A methionine on one helix of the target, an HTH arsR-type domain-containing protein, lies in a hydrophobic patch bordered by aspartates. A 67-residue minibinder is modelled against this site.

Target sequence: MFATHRTSNLVRVRHQDVDPPVDQLRLTEVMAALSDPLRVGLVRLLADGVERNFGEFDAPVAKSTLSHHLRTLRAAGVTSSRNEGTRCFIRLRRDDLAARFPDLLDAVLASAVDDAVGDHVRLRSGEPGQCDPPG

Starting binder: MDRIYARMREFGIPPEDYEDVYRLLRRMRSLSASIARLYDAFRSDDEGLARAFLQMLYALVRSRRRR

The predicted pose of the binder on its target:
Amino acid sequence: MFATHRTSNLVRVRHQDVDPPVDQLRLTEVMAALSDPLRVGLVRLLADGVERNFGEFDAPVAKSTLSHHLRTLRAAGVTSSRNEGTRCFIRLRRDDLAARFPDLLDAVLASAVDDAVGDHVRLRSGEPGQCDPPG
Amino acid sequence: MDRIYARMREFGIPPEDYEDVYRLLRRMRSLSASIARLYDAFRSDDEGLARAFLQMLYALVRSRRRR
């Protein structure tokens, strides 16, 4: 008696909303995620291994645009997110990327530093924000 | 090489950017075994991987601010 509902078709679950398993990381997806200067800047800020929450990032774009970029990185498996209550923490999946694609991320980051790619993305001094969209 | 430049042309990279993209490729190839293995993809018919890699390199070249 439960008719087969198509609710799963109504929710288009995209890679942006989950952390992909390590064995499903794809090199083309990782490279596509790194093909944007703002996303490179975000990754550079996460490269010290410190978890950051959404509100710590300061970039010259709307918050919805910044949120979209972080979901793109997450869907590709470059970052992961965890929730702790209402707070969302983002970290770089550096060990996972190194296990699947040795030295790739380090080469991209070294080149980005040399060429100042992503310098317009900075950490705010201030309080941690929420994972959810502001407002 | 001719093959890498032919790929850059196929993927719409402007000729004035070829040298900078190639220089970045060489830099990354020297730093990463994963990227050195991508160089083999340029010699094969793995067009999707070659495109993704060159598009990333071109995005980085276009995004440079200084030096």

The structures and all effects on binding come from prediction, so they are plausible estimates and not measurements. Each variant is made from the best design so far, the reference, and compared with it. Residues belong to the binder unless marked as the target's.

## Variant 1: S34G+S63A+R64A

Ser34 touches target Phe101 and hydrogen-bonds to target Pro102's backbone, Ser63 meets target Pro37 and Val117, and Arg64 rests on target Asp115. Computed binding goes down sharply. No reliable pose emerges, though glycine may loosen helix 3.

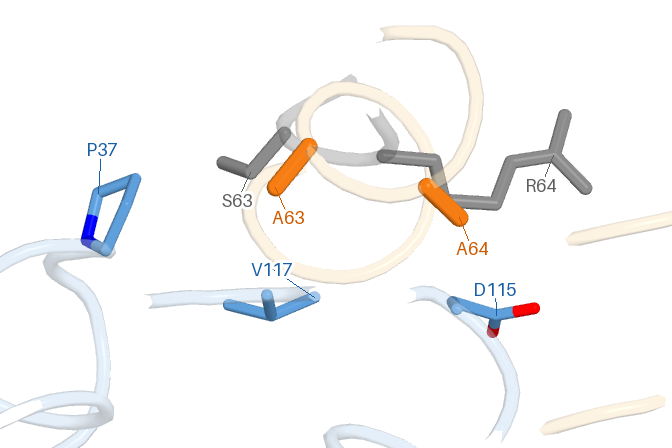
S63A and R64A near target Pro37, Asp115 and Val117, with old side chains gray, new ones orange and target residues blue. In every panel, a dashed line is a polar contact in that particular model; a bond that most other predictions lack is treated as absent in the text.

## Variant 2: R27M+S32V+S63Y

Ser63 changes along with Arg27, salt-bridged to target Asp115, and Ser32, hydrogen-bonded to target Pro102's backbone. The variant is predicted to bind far worse. Its placement is uncertain; lost charge pairing or added bulk could be responsible.

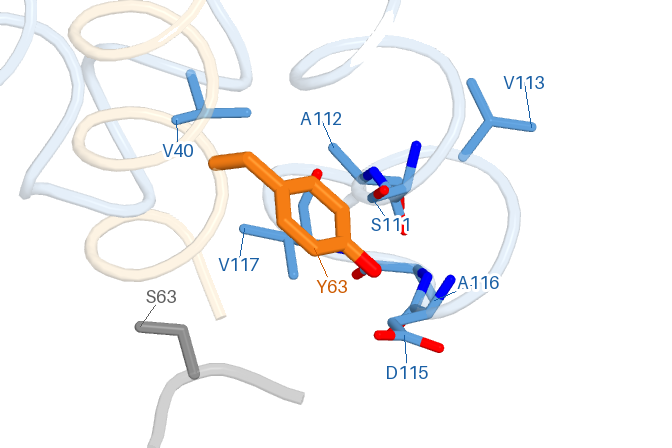
S63Y overlaid on the reference pose, near target Val40, Ser111 and Val117.

## Variant 3: S32F

Loop residue Ser32, beside target Pro102 and Asp103, changes alone. Predicted affinity decreases steeply, leaving no dependable pose. An aromatic ring probably fits this polar edge poorly.

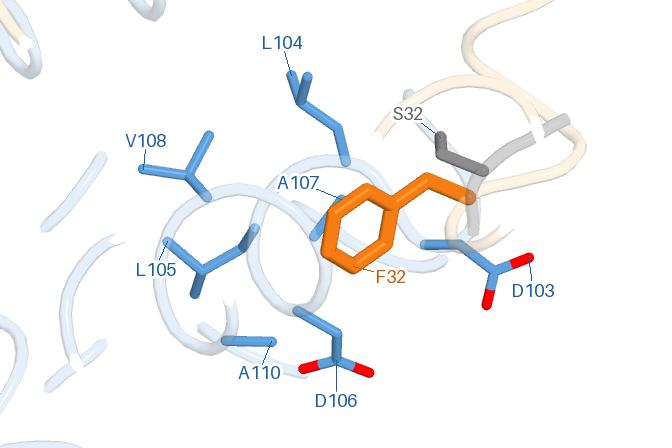
S32F overlaid on the reference pose, near target Asp103, Leu104 and Ala107.

## Variant 4: S63V

Valine replaces the serine against target Pro37 and Val117. This is computed to be highly unfavorable. Val63 keeps both contacts, and target Asp115 trades a backbone hydrogen bond with Arg65 for a salt bridge with Arg64. Met56 and Leu60 also gain interactions, so the contacts do not explain the drop.

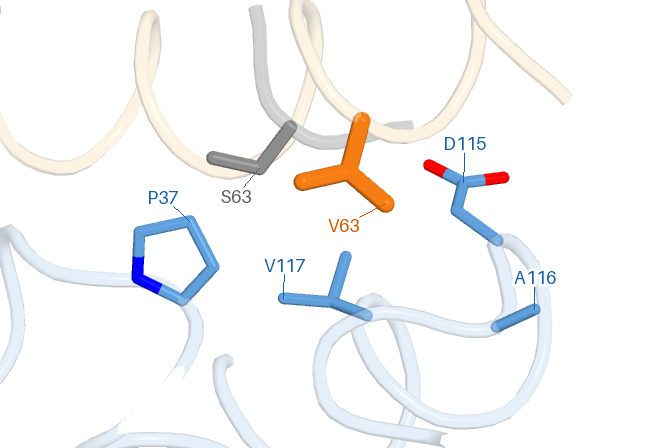
S63V beside target Pro37, Asp115 and Val117.

## Variant 5: R27P+M56W+S63V

The Ser63 mutation recurs with changes to salt-bridging Arg27 and to Met56, which nestles among target Met31, Leu34 and Val108. A much weaker binder is expected, with no settled pose. Proline may disrupt helix 2 and tryptophan may crowd the patch, but S63V could suffice.

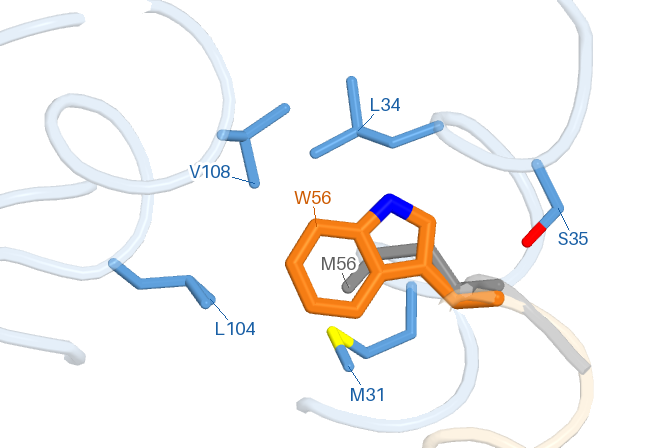
M56W among target Met31, Leu34 and Val108.

## Variant 6: R65F

Arg65 forms a backbone-to-backbone hydrogen bond with target Asp115. Computed binding is essentially unchanged, and the reference stays. Phe65 keeps the bond, which presumably needs no particular side chain.

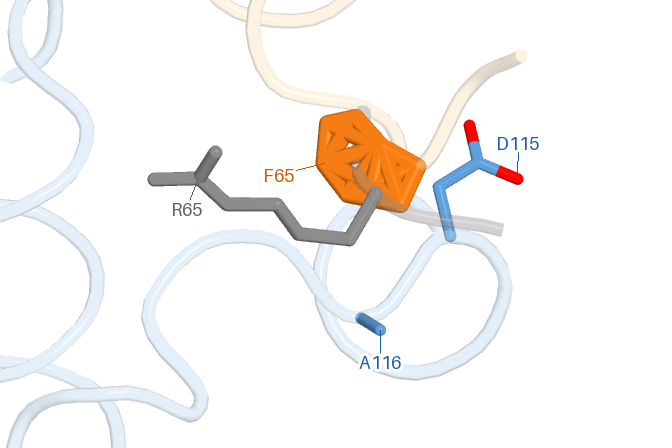
R65F beside target Asp115 and Ala116.

## Variant 7: S34R+L49I+L60I

Ser34 meets target Phe101 and Pro102, Leu49 touches target Leu27, and Leu60 only grazes the patch. Predicted affinity decreases greatly. Arg34, Ile49 and Ile60 touch target Pro102, Leu27 and Val117 respectively, but the binder shifts and loses both hydrogen bonds to target Pro102. Arginine's bulk may contribute to the displacement.

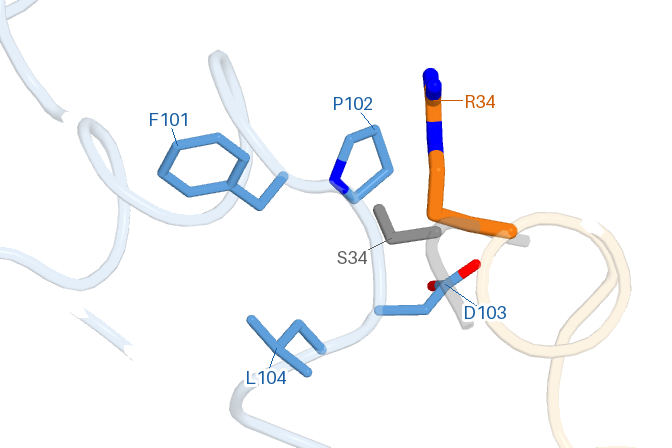
S34R beside target Phe101, Pro102 and Asp103.

## Variant 8: R27K+M28Q+R64E

Both arginines contact target Asp115, while Met28 covers target Ala107 and Val108. The combination is computed to be strongly unfavorable and cannot be placed reliably. Glutamate may repel the aspartate, and glutamine may suit the nonpolar surface poorly.

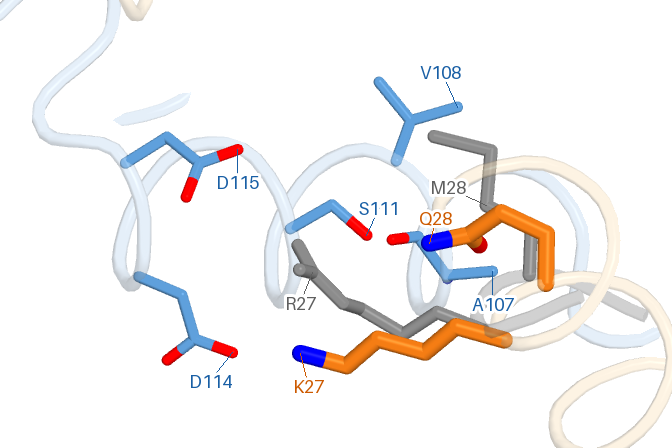
M28Q and R27K overlaid on the reference pose, near target Ala107, Val108 and Asp115.

## Variant 9: R27N+A33E+S63I

Arg27 pairs with target Asp115, Ala33 brushes target Pro102 and Asp103, and Ser63 meets target Pro37 and Val117. Computed binding goes far down, and the pose is unresolved. A more negative binder may suit this acidic site less well, and isoleucine may share valine's problem at position 63.

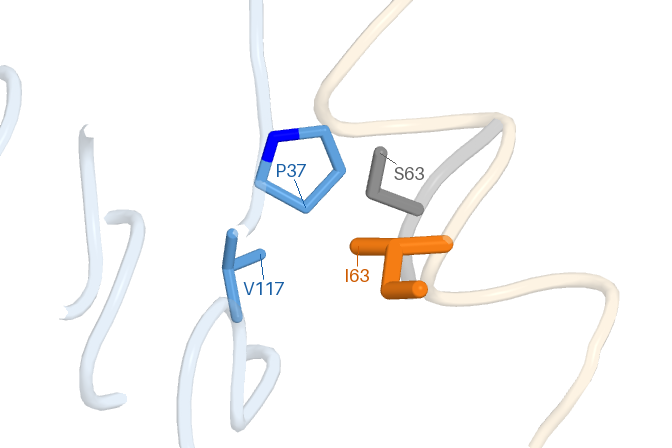
S63I beside target Pro37 and Val117.

## Variant 10: I35M

Ile35, in helix 3, lies against target Leu104. Predicted affinity increases, and this variant becomes the reference. Met35 reaches both target Asp103 and Leu104, perhaps because an unbranched, flexible chain fits more closely. Ser32 moves its hydrogen bond to target Asp103, Ser34 shifts its packing from target Phe101 to Pro102, and Leu49 gains target Met31. Arg65's backbone hydrogen bond disappears, suggesting it is dispensable.

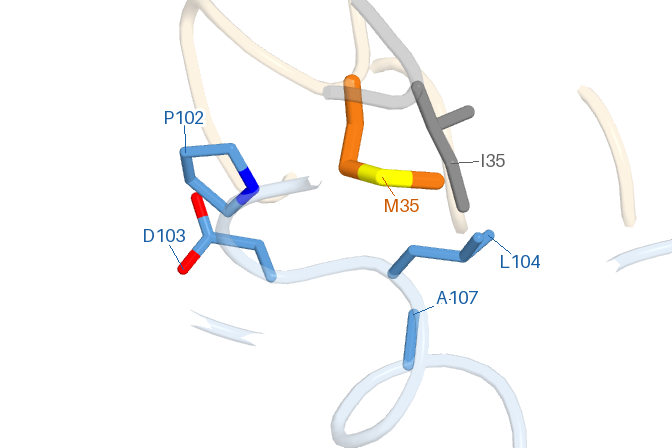
I35M beside target Asp103, Leu104 and Ala107.

## Variant 11: L60F

In the new reference, Leu60 contacts target Val108 and Val117. The variant is predicted to bind much worse and has no trustworthy pose. The ring is plausibly too large for this space.

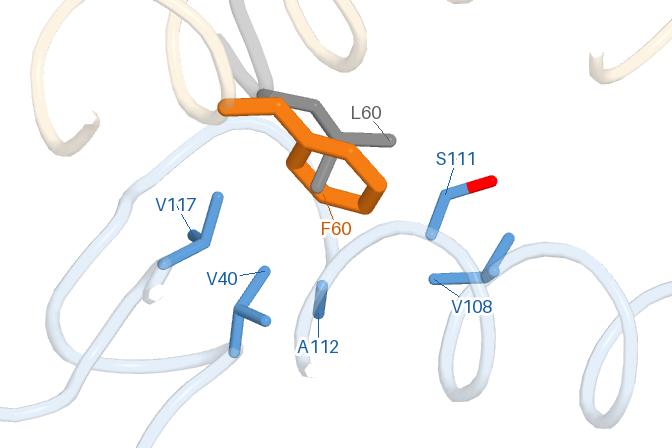
L60F near target Val40, Val108 and Val117.

## Variant 12: L54T+L60F+S63A

The same Leu60 mutation joins changes to nearby Ser63 and to Leu54, which has no steady target contact. Computed binding goes down heavily. Phe60 reaches target Val40, Val108, Ser111, Ala112 and Val117, but Ala63 loses target Pro37, Met28 loses target Ala107 and Val108, and Ser32 loses its hydrogen bond. Accommodating the ring may cost contacts elsewhere.

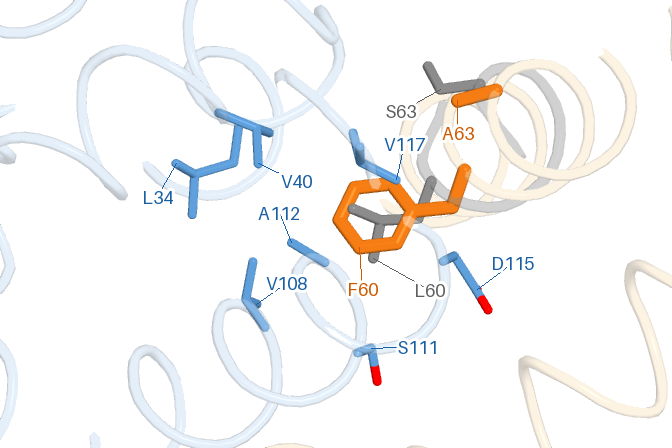
L60F and S63A near target Val40, Val108 and Val117.

## Variant 13: R27K+S32A+S34A

Arg27 now only skims target Ser111 and Asp114, Ser32 hydrogen-bonds to target Asp103, and Ser34 touches target Pro102. This is expected to be a far weaker binder. No clear pose forms; removing both serine hydroxyls may release the polar edge.

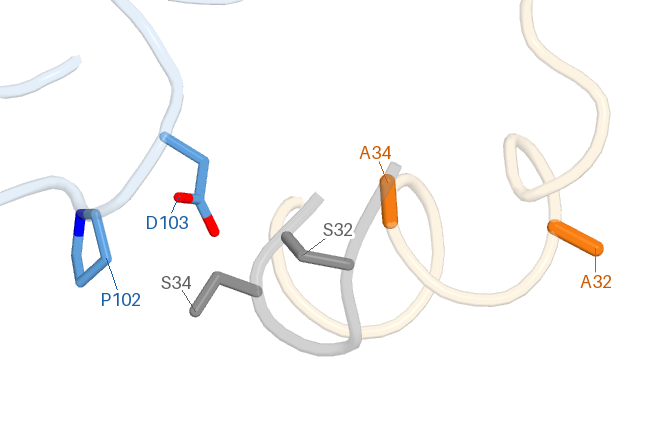
S34A and S32A overlaid on the reference pose, beside target Pro102 and Asp103.

## Variant 14: R64N

Arg64 forms a salt bridge with target Asp115 in this reference. Predicted affinity decreases sharply, with no reliable placement. The lost charge pair may matter, but so may asparagine's own shape and backbone preferences just past helix 4.

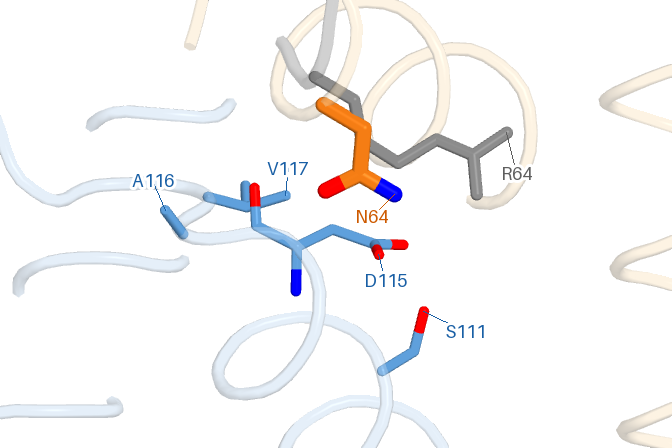
R64N overlaid on the reference pose, near target Asp115 and Val117.

## Variant 15: L49Q+F53Y+M56G

Leu49, Phe53 and Met56 line one face of helix 4, and all touch target Met31. Replacing them is computed to be very unfavorable. The pose is undetermined, probably because added polarity and a missing side chain erode the hydrophobic face.

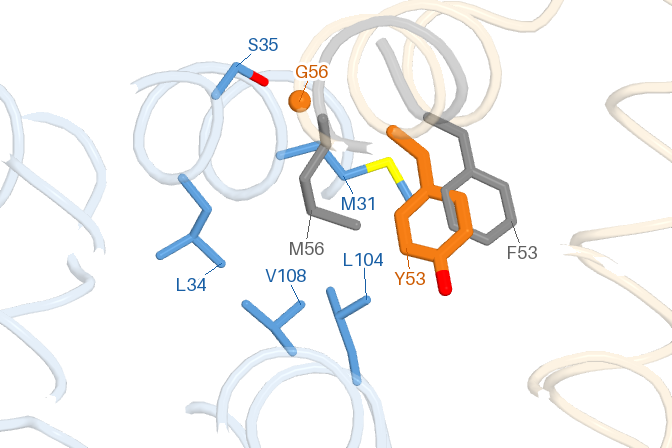
M56G and F53Y overlaid on the reference pose, near target Met31, Leu34 and Val108.

## Variant 16: R27N+L49S+M56S

Loosely engaged Arg27 changes with Leu49 and Met56, which together cover target Leu27, Thr28, Met31, Leu34 and Val108. The variant is predicted to bind far worse, without a convincing pose. Serines are likely too small and polar for this surface.

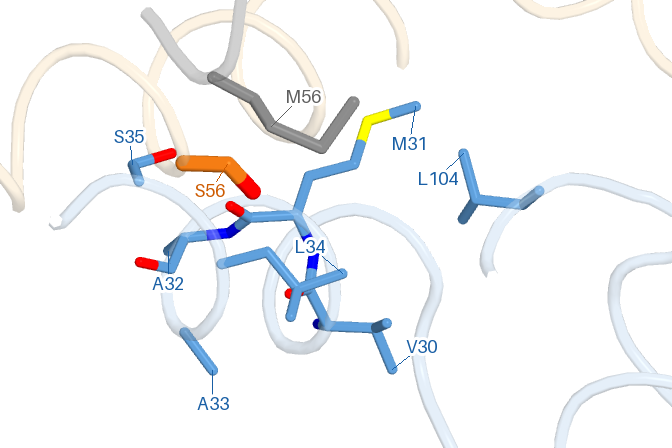
M56S overlaid on the reference pose, near target Met31, Leu34 and Ser35.

## Variant 17: L24I+L31R+R64K

Leu24 grazes target Ser111, Leu31 rests on target Ala107, and Arg64 pairs with target Asp115. Computed binding goes down. Ile24 remains peripheral and Arg31 and Lys64 keep their neighbors, but the salt bridge is gone, as is Leu60's contact with target Val108. Placing a charge against nonpolar target Ala107 may contribute.

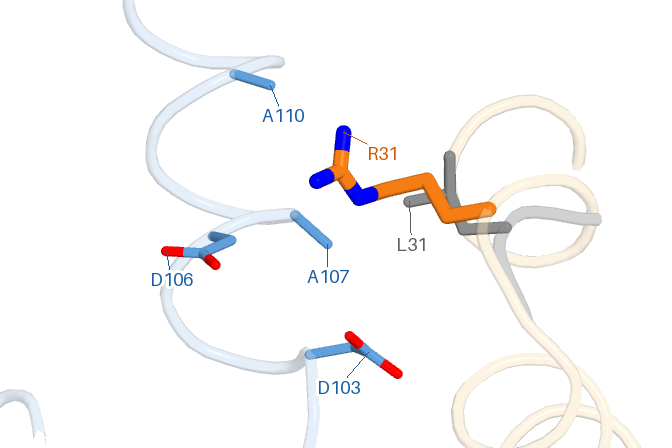
L31R near target Asp103, Asp106 and Ala107.

## Variant 18: M28W+M56L+R64A

Met28 covers target Ala107 and Val108, Met56 sits among target Met31, Leu34 and Val108, and Arg64 pairs with target Asp115. The variant is predicted to bind better and becomes the reference.

Trp28 keeps the packing and adds a hydrogen bond to target Ser111, while Arg27 gains a salt bridge with target Asp114. Leu56 retains the hydrophobic contacts but not the backbone hydrogen bond to target Ser35, and Leu60 loses its packing. Ala64 still touches target Asp115, so that salt bridge appears optional here. Tryptophan's broad ring and hydrogen-bond donor may drive the gain, but no variant isolates it.

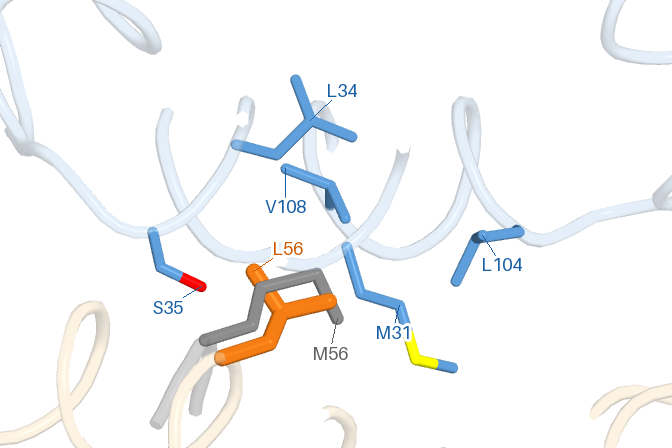
M56L among target Met31, Leu34 and Val108.

## The final design

Variant 18 is the best overall. It carries M28W+I35M+M56L+R64A and is predicted to bind far better than the start, with a confidently modelled interface.

Final sequence: MDRIYARMREFGIPPEDYEDVYRLLRRWRSLSASMARLYDAFRSDDEGLARAFLQLLYALVRSARRR

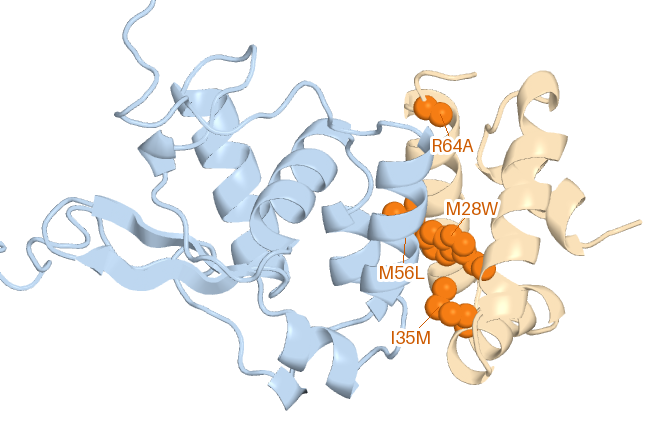
The final complex, with the target pale blue, the binder pale orange and the mutated side chains as orange spheres.

## What this target wants

The predictions favor a hydrophobic face around target Met31, built from Leu38, Leu49, Ala52, Phe53 and a medium-sized nonpolar residue at 56. Against the target helix bearing Leu104, Ala107 and Val108, they favor Met35, the only isolated improvement, alongside Leu31 and a large side chain such as Trp28.

At the edges, they favor small polar residues: Ser32 and Ser34 by target Pro102 and Asp103, and Ser63 by target Pro37 and Val117. Arg27 supplies a positive charge near target Asp114. Position 64 accepts arginine or, in the final combination, alanine, and position 65 tolerates phenylalanine.

Single mutations argue against phenylalanine at 32 or 60, valine at 63 and asparagine at 64. Combined mutations suggest, less firmly, avoiding polar or tiny replacements for the large hydrophobic residues, proline or glycine within the helices, and negative charge near the target's aspartates.